# Designing a minibinder for a Methylobacterium tardum protein

The target is a glycosyltransferase 2-like domain-containing protein from Methylobacterium tardum.

Target sequence: MNTSGQTICLSMIVKNEAHCIRRCLDSVRPIIDHWVIVDTGSTDGTQDVIRSAMADLPGRLVERPWVDFAHNRSEALALARPHGTYSLIIDADDELVIPPGFTIPKLDIPSYSFTISDRHTEYARIQLVSNALSWC

Starting binder: MKITLEEFKERFGEPKNPDNDSTELTFLGLNEDGEEEYRMTFRRRFPDGFVLPEEFFVAAKPGEEVELPILDLKVRRRRRRRR

Backbone model:
């Protein structure tokens, strides 16, 4: 929750990411208030890692069949929407880097991007989407 | 993020990673106050071609700063195995 009372819900789809998902989840914990993770058929222990890593935050692990990215991403966003002012979209094999002293500012537009650091390249990517603007 | 109009155009005028999500910058012209107007479209591309689009508008005179919808957060992207 930021100083304006706004909240962030993690929205993630996953399959067979046990080897990396804890690093991702640990990295986002400082800025999220709730989580929704949709597992689409993991057989490698991903669900147990999620339950362990996220045990002390409000959230849900949801099992859904894989259809395609558009369907499953839309479903995960819909499930997260009631649980935050904004939803955070991040992939299980990415890691969020929060600068010292960073706090979430007042949020007032449909989406925000973060800087992606990929080897020698930096670019912007939408990572935070409004849940509140859909009723306008 | 606040940056000058000149830095904004330099950073977002051309994509740096064409096979990833991108920011598309479109110049819309000068308005009646002499400001340069731009539309910035953010697209998050998923492997099956699904795109999460968003756009916002910027208007500024040369030398002025623009506020971008980019938070001071980084995502360290790890190379995935190619299979």
């Amino acid at each position: 929750m930021n100083t304006s009372g706004q909240t962030i819900c993690l929205s993630m789809i996953v399959k067979n990411e046990a080897h990396c998902i804890r690093r991702c989840l640990d990295s986002v914990r400082p800025i999220i208030d709730h989580w929704v993770i949709v597992d689409t058929g993991s057989t490698d222990g991903t669900q147990d890692v999620i339950r362990s890593a996220m045990a002390d935050l409000p959230g849900r692990l949801v099992e859904r069949p894989w259809v395609d990215f558009a369907h499953n991403r839309s479903e995960a966003l819909a499930l997260a929407r009631p649980h935050g002012t904004y939803s955070l979209i991040i992939d299980a094999d990415d890691e969020l880097v929060i600068p010292p002293g960073f706090t979430i500012p007042k949020l007032d537009i449909p989406s925000y991007s973060f800087t992606i650091s990929d080897r020698h390249t930096e670019y912007a990517r939408i990572q935070l989407v409004s849940n509140a603007l859909s009723w306008c | 993020m606040k940056i000058t109009l000149e830095e904004f155009k330099e950073r977002f005028g051309e994509p740096k990673n064409p096979d990833n999500d991108s920011t598309e910058l479109t110049f819309l012209g000068l308005n009646e106050d002499g400001e340069e107007e731009y539309r910035m479209t953010f697209r998050r591309r998923f492997p099956d071609g699904f795109v999460l689009p968003e756009e916002f508008f910027v208007a500024a005179k040369p030398g002025e700063e623009v506020e971008l919808p980019i938070l001071d957060l980084k995502v360290r992207r790890r190379r995935r195995r190619r299979r």

Every structure and binding outcome here is a computed prediction, with no laboratory measurement behind it.

## 1. Pro18Val and Glu54Met

The first mutant changes two binder strand residues: proline 18 to valine and glutamate 54 to methionine. In the starting design, our initial reference, Pro18 makes no lasting target contact, and Glu54 only grazes the target's Pro110, Ser111 and Ile126.

Predicted binding moves upward, and this mutant becomes the reference. Val18 rests against the target's Thr121 and Tyr123, and Met54 against Ser111 and Ile126. Both probably help bury nonpolar surface, though their contributions cannot be separated.

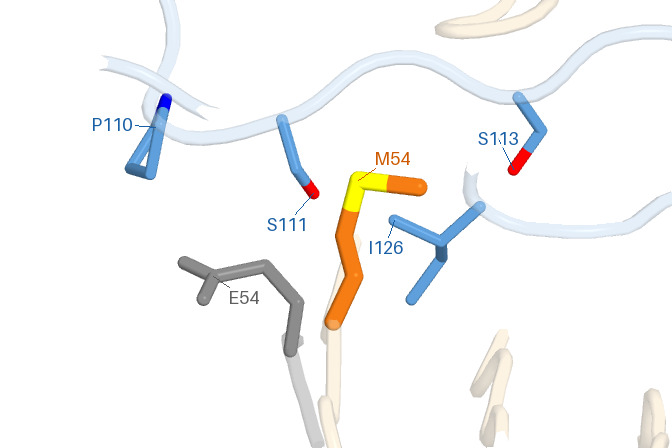
Glu54Met near the target's Pro110, Ser111 and Ile126, with the old side chain gray, the new one orange and target residues blue. Dashes in these pictures mark polar contacts in a single prediction; the text goes by what most predictions agree on, which may be fewer bonds.

## 2. Lys16Gln and Lys74Val

Next, binder lysine 16 goes to glutamine and lysine 74 to valine. Lys16 hydrogen-bonds to the backbone of target Glu122. Lys74, in a strand, forms a salt bridge with Glu122, touches Thr115 and pairs with the backbone of Val97.

The binder's modelled hold is about unchanged, so the reference stays. Gln16 only brushes target Tyr123, and Val74 keeps just the backbone bond. The salt bridge seems dispensable, perhaps because valine's preference for strands compensates.

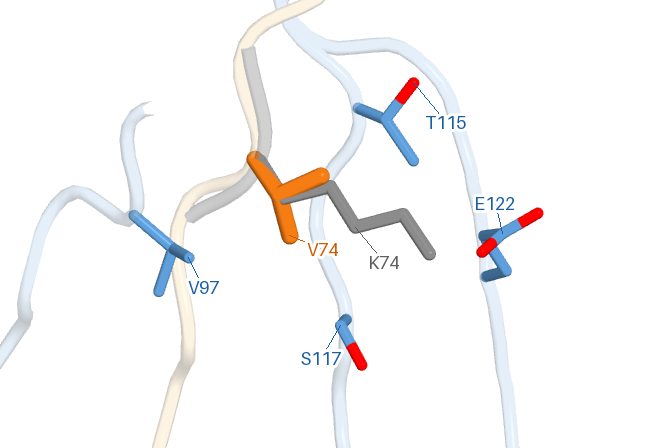
Lys74Val beside the target's Val97, Thr115 and Glu122.

## 3. Ile70Asn and Arg78Ala

Two binder loop residues change: isoleucine 70 to asparagine and arginine 78 to alanine. Ile70 lies against the target's Ser113 and Phe114. Arg78 pairs with target Glu95 but also presses against the like-charged Arg23.

Predicted affinity falls relative to the reference. Asn70 hydrogen-bonds to target Ser113, and Ala78 touches Asp93. The new polar bonds may not repay the lost packing and salt bridge.

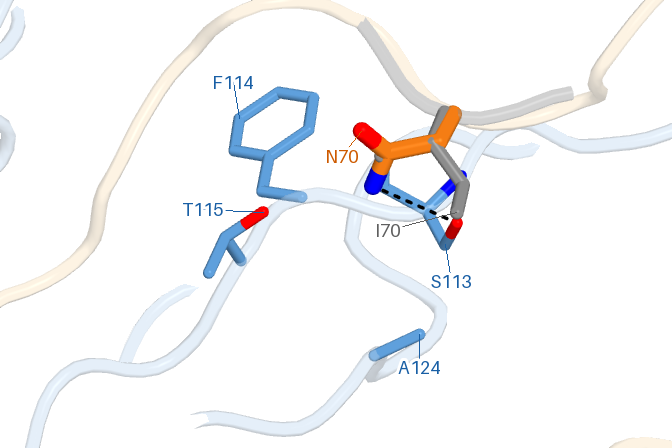
Ile70Asn beside the target's Ser113 and Phe114.

## 4. Asp48Phe and Leu73Gln

This mutant takes binder aspartate 48 to phenylalanine and leucine 73 to glutamine. Asp48, in a loop, hydrogen-bonds to the backbone of target Phe69, near Asp68 and Ala70. Leu73 reaches from its strand into the target's Leu96, Ile98, Phe102 and Phe114.

The calculation suggests far poorer binding, with no reliable placement of the binder. Burying a polar amide in that oily pocket is a plausible cause, as is losing the Asp48 hydrogen bond.

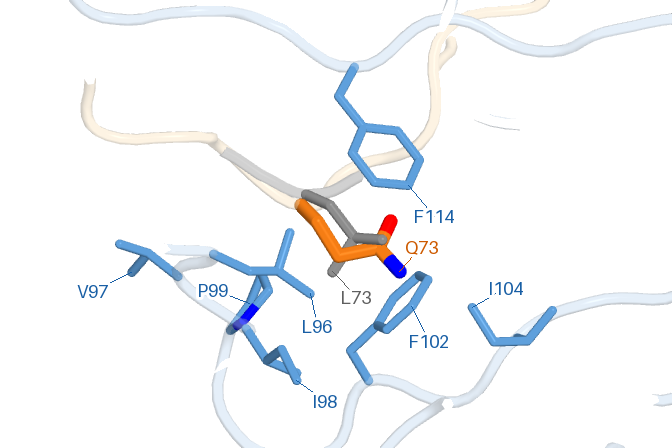
Leu73Gln among the target's Leu96, Ile98, Phe102 and Phe114.

## 5. Arg44Val and Arg78Glu

Here binder arginine 44 goes to valine and arginine 78 to glutamate. From its strand, Arg44 forms a salt bridge with target Asp91 and hydrogen-bonds to Gln127 and the backbones of Ile89 and Ile126. Arg78 sits by the target's Arg23 and Glu95.

The predicted interaction suffers badly, and the binding arrangement becomes uncertain. Valine cannot supply arginine's reach or side-chain hydrogen bonds, and Glu78 might also repel target Glu95.

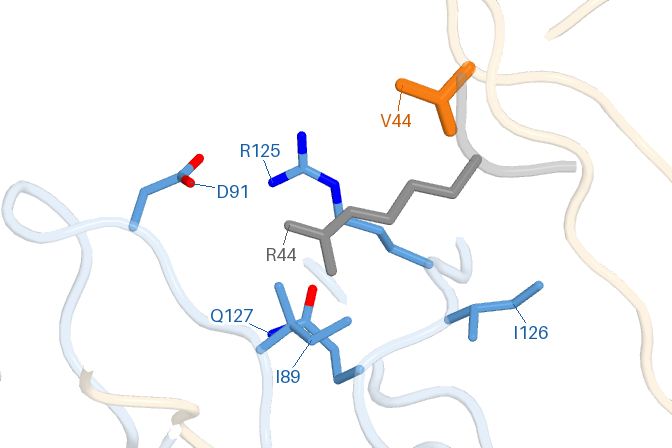
Arg44Val laid onto the earlier design's pose, near the target's Ile89, Asp91, Ile126 and Gln127.

## 6. Lys16Arg and Arg44Tyr

The binder's substitutions are lysine 16 to arginine and arginine 44 to tyrosine. Lys16 bonds to the backbone of target Glu122, while Arg44 holds its polar network around Asp91.

The binder is expected to bind much less tightly, and no dependable complex emerges. Position 16 keeps its charge, so suspicion falls on Tyr44, a rigid, neutral ring with only one hydroxyl to offer.

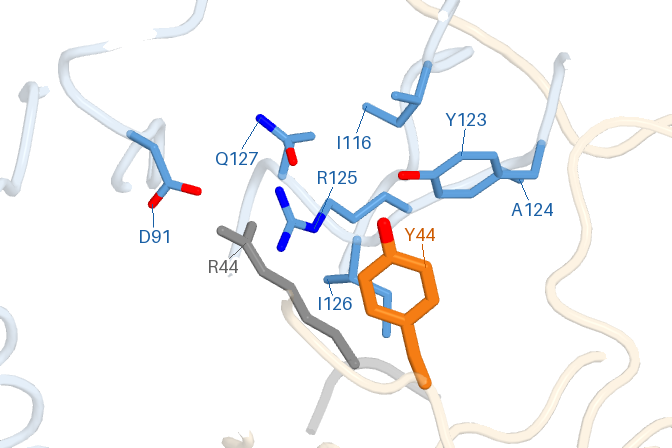
Arg44Tyr laid onto the earlier design's pose, near the target's Asp91, Arg125, Ile126 and Gln127.

## 7. Leu71Tyr and Arg81Ile

In the binder's loops, leucine 71 goes to tyrosine and arginine 81 to isoleucine. Leu71 nestles among the target's Pro105, Leu107, Tyr112 and Phe114 and shares a backbone bond with Ser113. Arg81 has no persistent contact.

Modelled binding drops sharply, leaving no trustworthy structure of the complex. Position 71 is the likelier cause, since tyrosine may be too bulky or polar for a hollow that fits leucine.

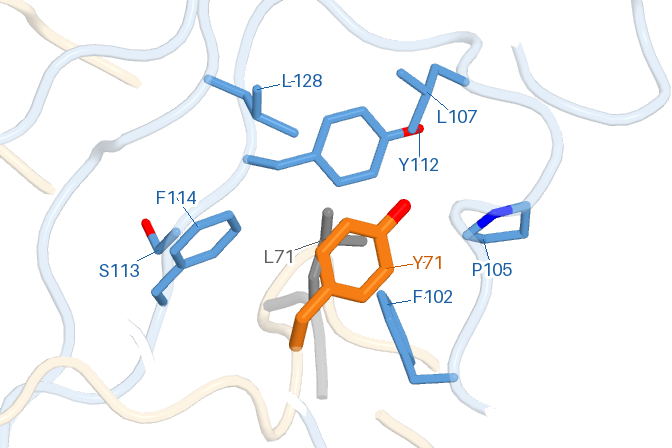
Leu71Tyr among the target's Pro105, Leu107, Tyr112 and Phe114.

## 8. Phe42Ser and Arg77Glu

Binder phenylalanine 42 goes to serine and arginine 77 to glutamate. Phe42, on a strand, covers the target's Ser113, Ala124 and Ile126. Arg77, in a loop, touches target Ile116 and Asp118 and hydrogen-bonds to Ser117 and Tyr123, close to the like-charged Arg125.

This mutant's predicted hold is weaker. Ser42 hardly reaches the target. Glu77 gains a salt bridge with target Arg125 but sits near the acidic Asp94 and Asp118. Lost nonpolar cover and new repulsion could both contribute.

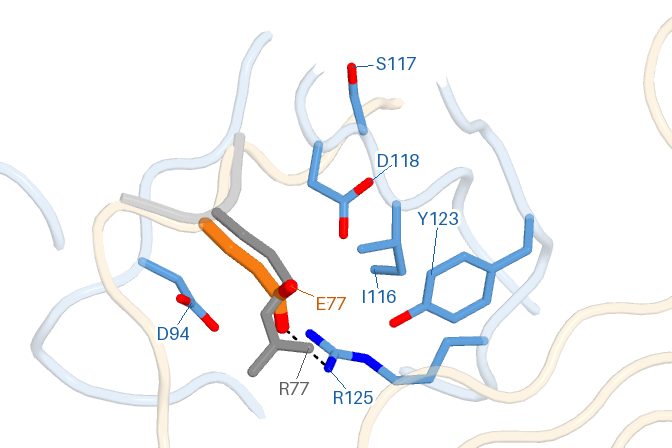
Arg77Glu among the target's Asp94, Asp118, Tyr123 and Arg125.

## 9. Arg44Ala and Arg77Tyr

Binder arginine 44 goes to alanine and arginine 77 to tyrosine. The first bridges to target Asp91, and the second lies along Ile116 to Asp118. Both are near target Arg125.

Computed affinity falls far below the reference's, with no convincing binding mode. Any relief of repulsion from Arg125 is apparently outweighed by the loss of the arginines' polar contacts.

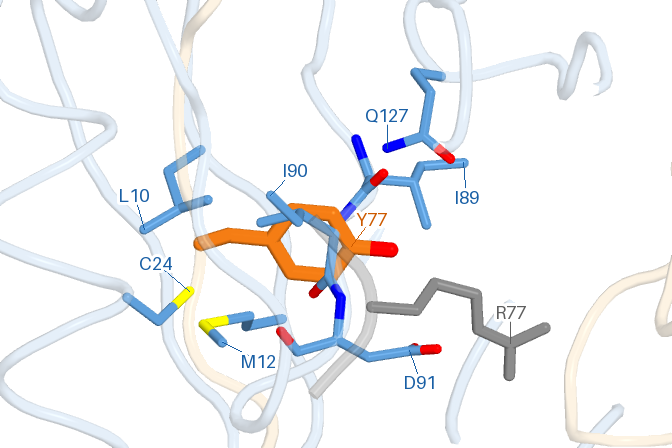
Arg77Tyr laid onto the earlier design's pose, with the target's Ile89, Ile90, Asp91 and Gln127.

## 10. Asp72Tyr and Arg76Pro

This mutant changes binder aspartate 72 to tyrosine and arginine 76 to proline. The loop residue Asp72 touches target Phe102. Arg76 pairs its strand backbone with target Glu95 and leans on Val97.

The model suggests much poorer binding and cannot settle on a complex. Proline lacks a backbone NH and distorts strands, so it probably disrupts the pairing, though Tyr72 may share the blame.

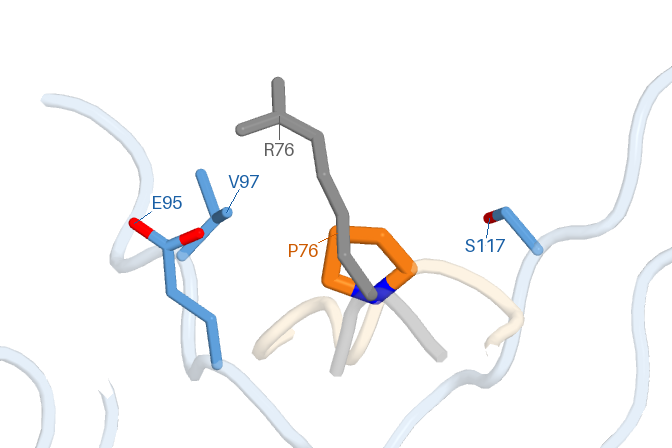
Arg76Pro beside the target's Glu95, Val97 and Ser117.

## 11. Arg44Gln and Phe46Leu

On one binder strand, arginine 44 goes to glutamine and phenylalanine 46 to leucine. Arg44 bonds to the target's Ile89, Asp91, Ile126 and Gln127, and Phe46 lies against helical Arg73.

The modelled interaction suffers severely, and the binder's position is unresolved. Glutamine can hydrogen-bond but is shorter and uncharged, so polarity alone may be insufficient at 44. Leu46 also removes an aromatic face from beside target Arg73.

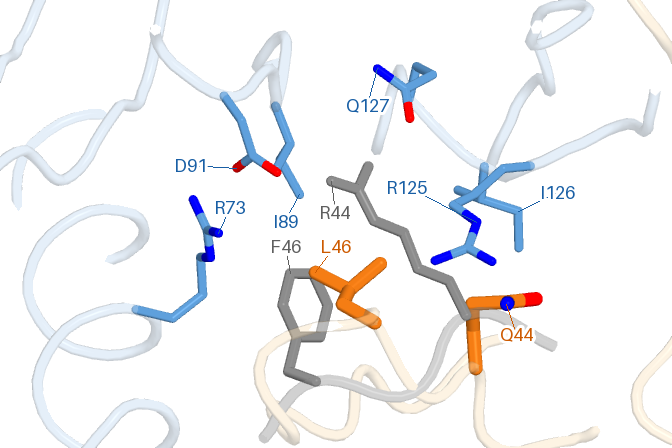
Arg44Gln and Phe46Leu with the target's Arg73, Asp91, Ile126 and Gln127.

## 12. Asp21Glu and Arg44Ile

Binder aspartate 21 goes to glutamate and arginine 44 to isoleucine. Asp21, on a strand, touches target Tyr123 and forms a salt bridge with Arg125, which Arg44 also lies against.

Binding is expected to be far looser, again without a credible complex. Glu21 conserves the charge, whereas Ile44 cannot make the side-chain bonds. Position 44 never changes alone, but its recurrence across different partner substitutions strongly suggests that the arginine matters.

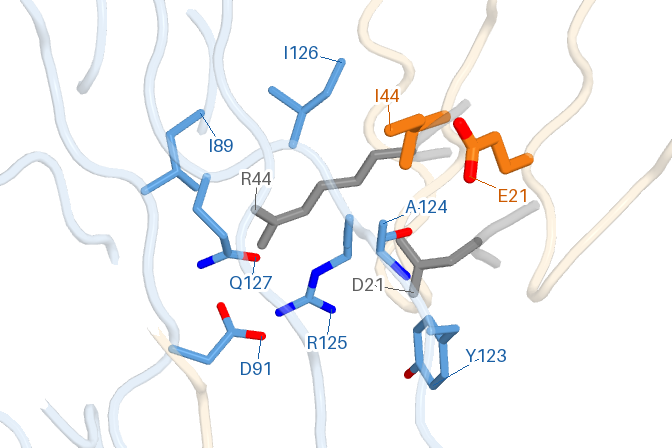
Arg44Ile and Asp21Glu near the target's Asp91, Tyr123, Arg125 and Ile126.

## 13. Asp72Glu and Leu73Ile

Binder aspartate 72 goes to glutamate and leucine 73 to isoleucine. Both touch target Phe102, with Leu73 also contacting Leu96, Ile98 and Phe114.

Predicted binding moves neither up nor down to any real extent, and the reference stands. Glu72 skims the target, while Ile73 keeps its pocket contacts except Ile98. Set beside the glutamine in mutant 4, this suggests the pocket needs hydrophobicity more than an exact shape.

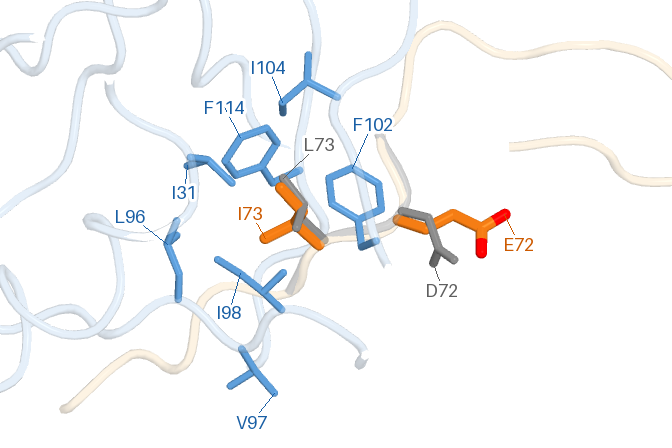
Leu73Ile and Asp72Glu near the target's Leu96, Ile98, Phe102 and Phe114.

## 14. Asp72Asn and Arg78Asp

Now binder aspartate 72 goes to asparagine and arginine 78 to aspartate. Asp72 touches target Phe102, and Arg78 lies between an attractive Glu95 and a repulsive Arg23.

The computed hold is essentially unchanged, and the reference is kept. Asn72 still meets target Phe102. Asp78 forms a salt bridge with Arg23 and a backbone bond with Asp93. This mixed-charge patch seems to accept either sign, which points further toward Val44 as the trouble in mutant 5.

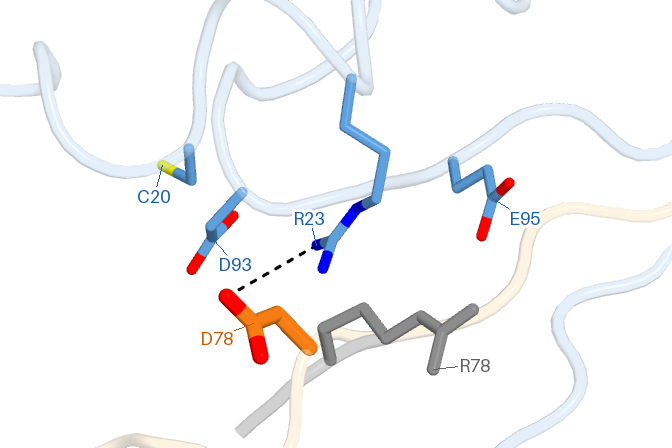
Arg78Asp beside the target's Arg23, Asp93 and Glu95.

## 15. Lys16Glu and Ile70Val

Binder lysine 16 goes to glutamate and isoleucine 70 to valine. Lys16 bonds to the backbone of target Glu122, and Ile70 contacts Ser113 and Phe114.

Predicted affinity decreases relative to the reference. Glu16 finds no stable partner, perhaps repelled by target Glu122, and the smaller Val70 loses Phe114. Both mutants that replace Ile70 lose that contact, hinting that its bulk is useful, though neither isolates it.

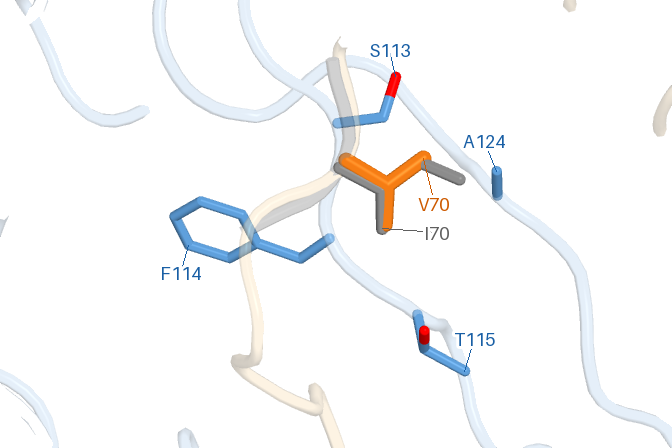
Ile70Val beside the target's Ser113 and Phe114.

## 16. Pro53Ser and Lys74Val

Two binder strand residues change: proline 53 to serine and lysine 74 to valine. Pro53 only grazes the target's Ile126 and Trp135. Lys74 contacts target Val97, Thr115 and Glu122.

The calculation suggests much better binding, making this the new reference. Ser53 itself hardly meets the target, and Val74 keeps only its backbone bond to Val97, so their direct contacts do not explain the gain. Nearby, binder Leu52 now reaches target Val129, and Met54 shifts from Ile126 toward Ile109 and Pro110. Removing proline may let that strand settle. The level prediction for mutant 2 hints that Ser53 matters, but Val74 has a different partner there.

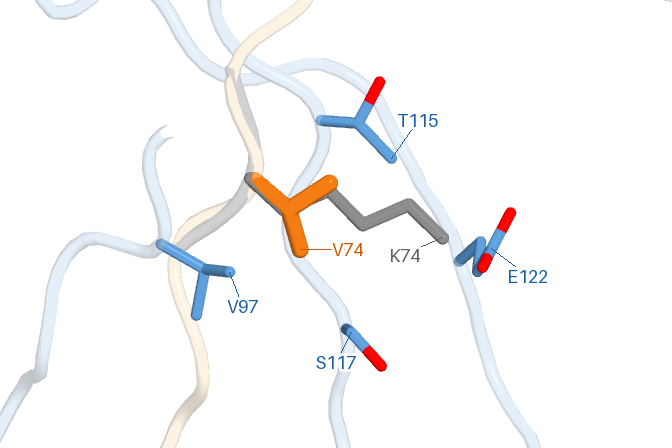
Lys74Val with the target's Val97, Thr115, Ser117 and Glu122.

## 17. Lys16Gln and Thr23Ile

On neighboring binder strands, lysine 16 goes to glutamine and threonine 23 to isoleucine. Lys16 now touches target Tyr123 as well as bonding to the Glu122 backbone. Thr23 just brushes target Ala124.

The predicted interaction benefits, and this mutant becomes the reference. Gln16 lies against target Tyr123 and Ala124, hydrogen-bonding to the latter's backbone, while Ile23 stays marginal. Binder Phe12 joins the same patch and Arg11 pairs with target Glu122, although Val18 and Phe42 lose some contacts. This edge seems to reseat as a whole. Gln16 makes no such bond in mutant 2, so its role probably depends on its surroundings.

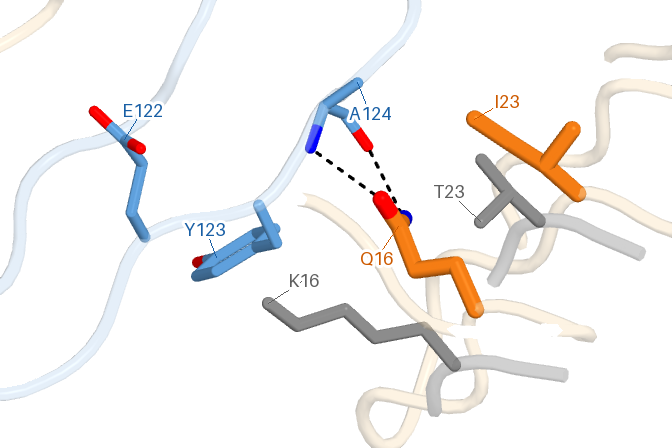
Lys16Gln and Thr23Ile near the target's Glu122, Tyr123 and Ala124.

## 18. Pro69Lys and Val74Glu

Binder proline 69 goes to lysine and valine 74 to glutamate. Pro69, in a loop, rests on the target's Ile109 and Tyr112 and shares a backbone bond with Ser113. Val74 pairs with the backbone of target Val97.

The binder is expected to bind far less tightly, with no well-defined complex. Lys69 may loosen the loop and put charge on a nonpolar patch. Glu74 could also repel target Glu122, a problem that neither lysine nor valine has.

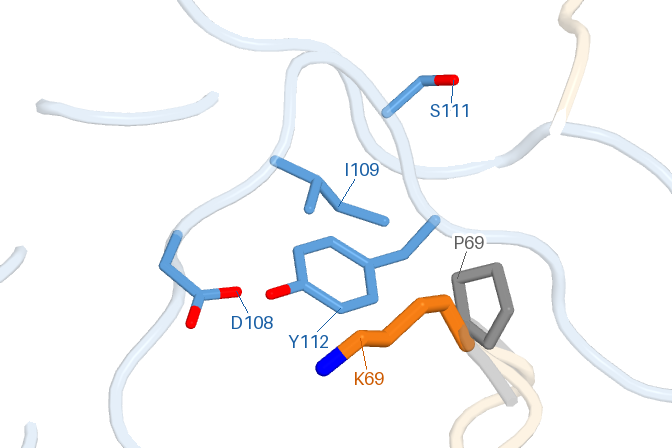
Pro69Lys near the target's Asp108, Ile109 and Tyr112.

## What this target wants

The best design is mutant 17, which carries Lys16Gln, Pro18Val, Thr23Ile, Pro53Ser, Glu54Met and Lys74Val. It has a confidently modelled interface and is predicted to bind far better than the start.

Final binder: MKITLEEFKERFGEPQNVDNDSIELTFLGLNEDGEEEYRMTFRRRFPDGFVLSMEFFVAAKPGEEVELPILDLVVRRRRRRRR

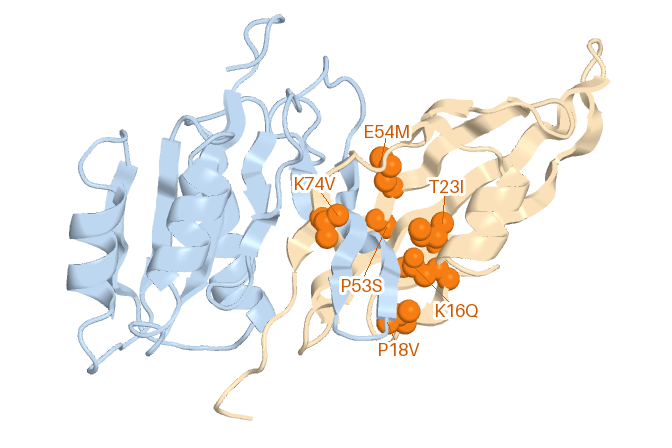
The final complex, with the target pale blue, the binder pale orange and side chains that differ from the start as orange spheres.

Because the substitutions come in pairs, preferences at single positions are inferences. The predictions favor a binder whose residues 69 to 77 form backbone bonds with two target strands, at Ser113 to Ser117 and Glu95 to Val97. Along that stretch they favor proline at 69, isoleucine at 70, leucine at 71 and leucine or isoleucine at 73, covering the hydrophobic surface around target Tyr112, Phe114 and Phe102. Valine suits 74, and Val75 adds packing against target Ile90 and Ile116.

They also favor arginine at binder position 44, which in the final model hydrogen-bonds to the target's Ile126 backbone and Gln127, although its Asp91 salt bridge is gone. Phe42, Phe46, Asp48 and Arg77 of the binder look worth keeping. At the edges, the favored design places Gln16 and Val18 on target Tyr123, and Ser53 next to a Met54 that covers target Ile109 to Ser111. Binder position 72 tolerates aspartate, glutamate or asparagine, and 78 can take either charge.

The predictions argue against replacing binder Arg44, shrinking 70, enlarging 71, making 73 polar, putting proline at 76 or lysine at 69, and placing glutamate at 16, 74 or 77, near the target's own acidic residues.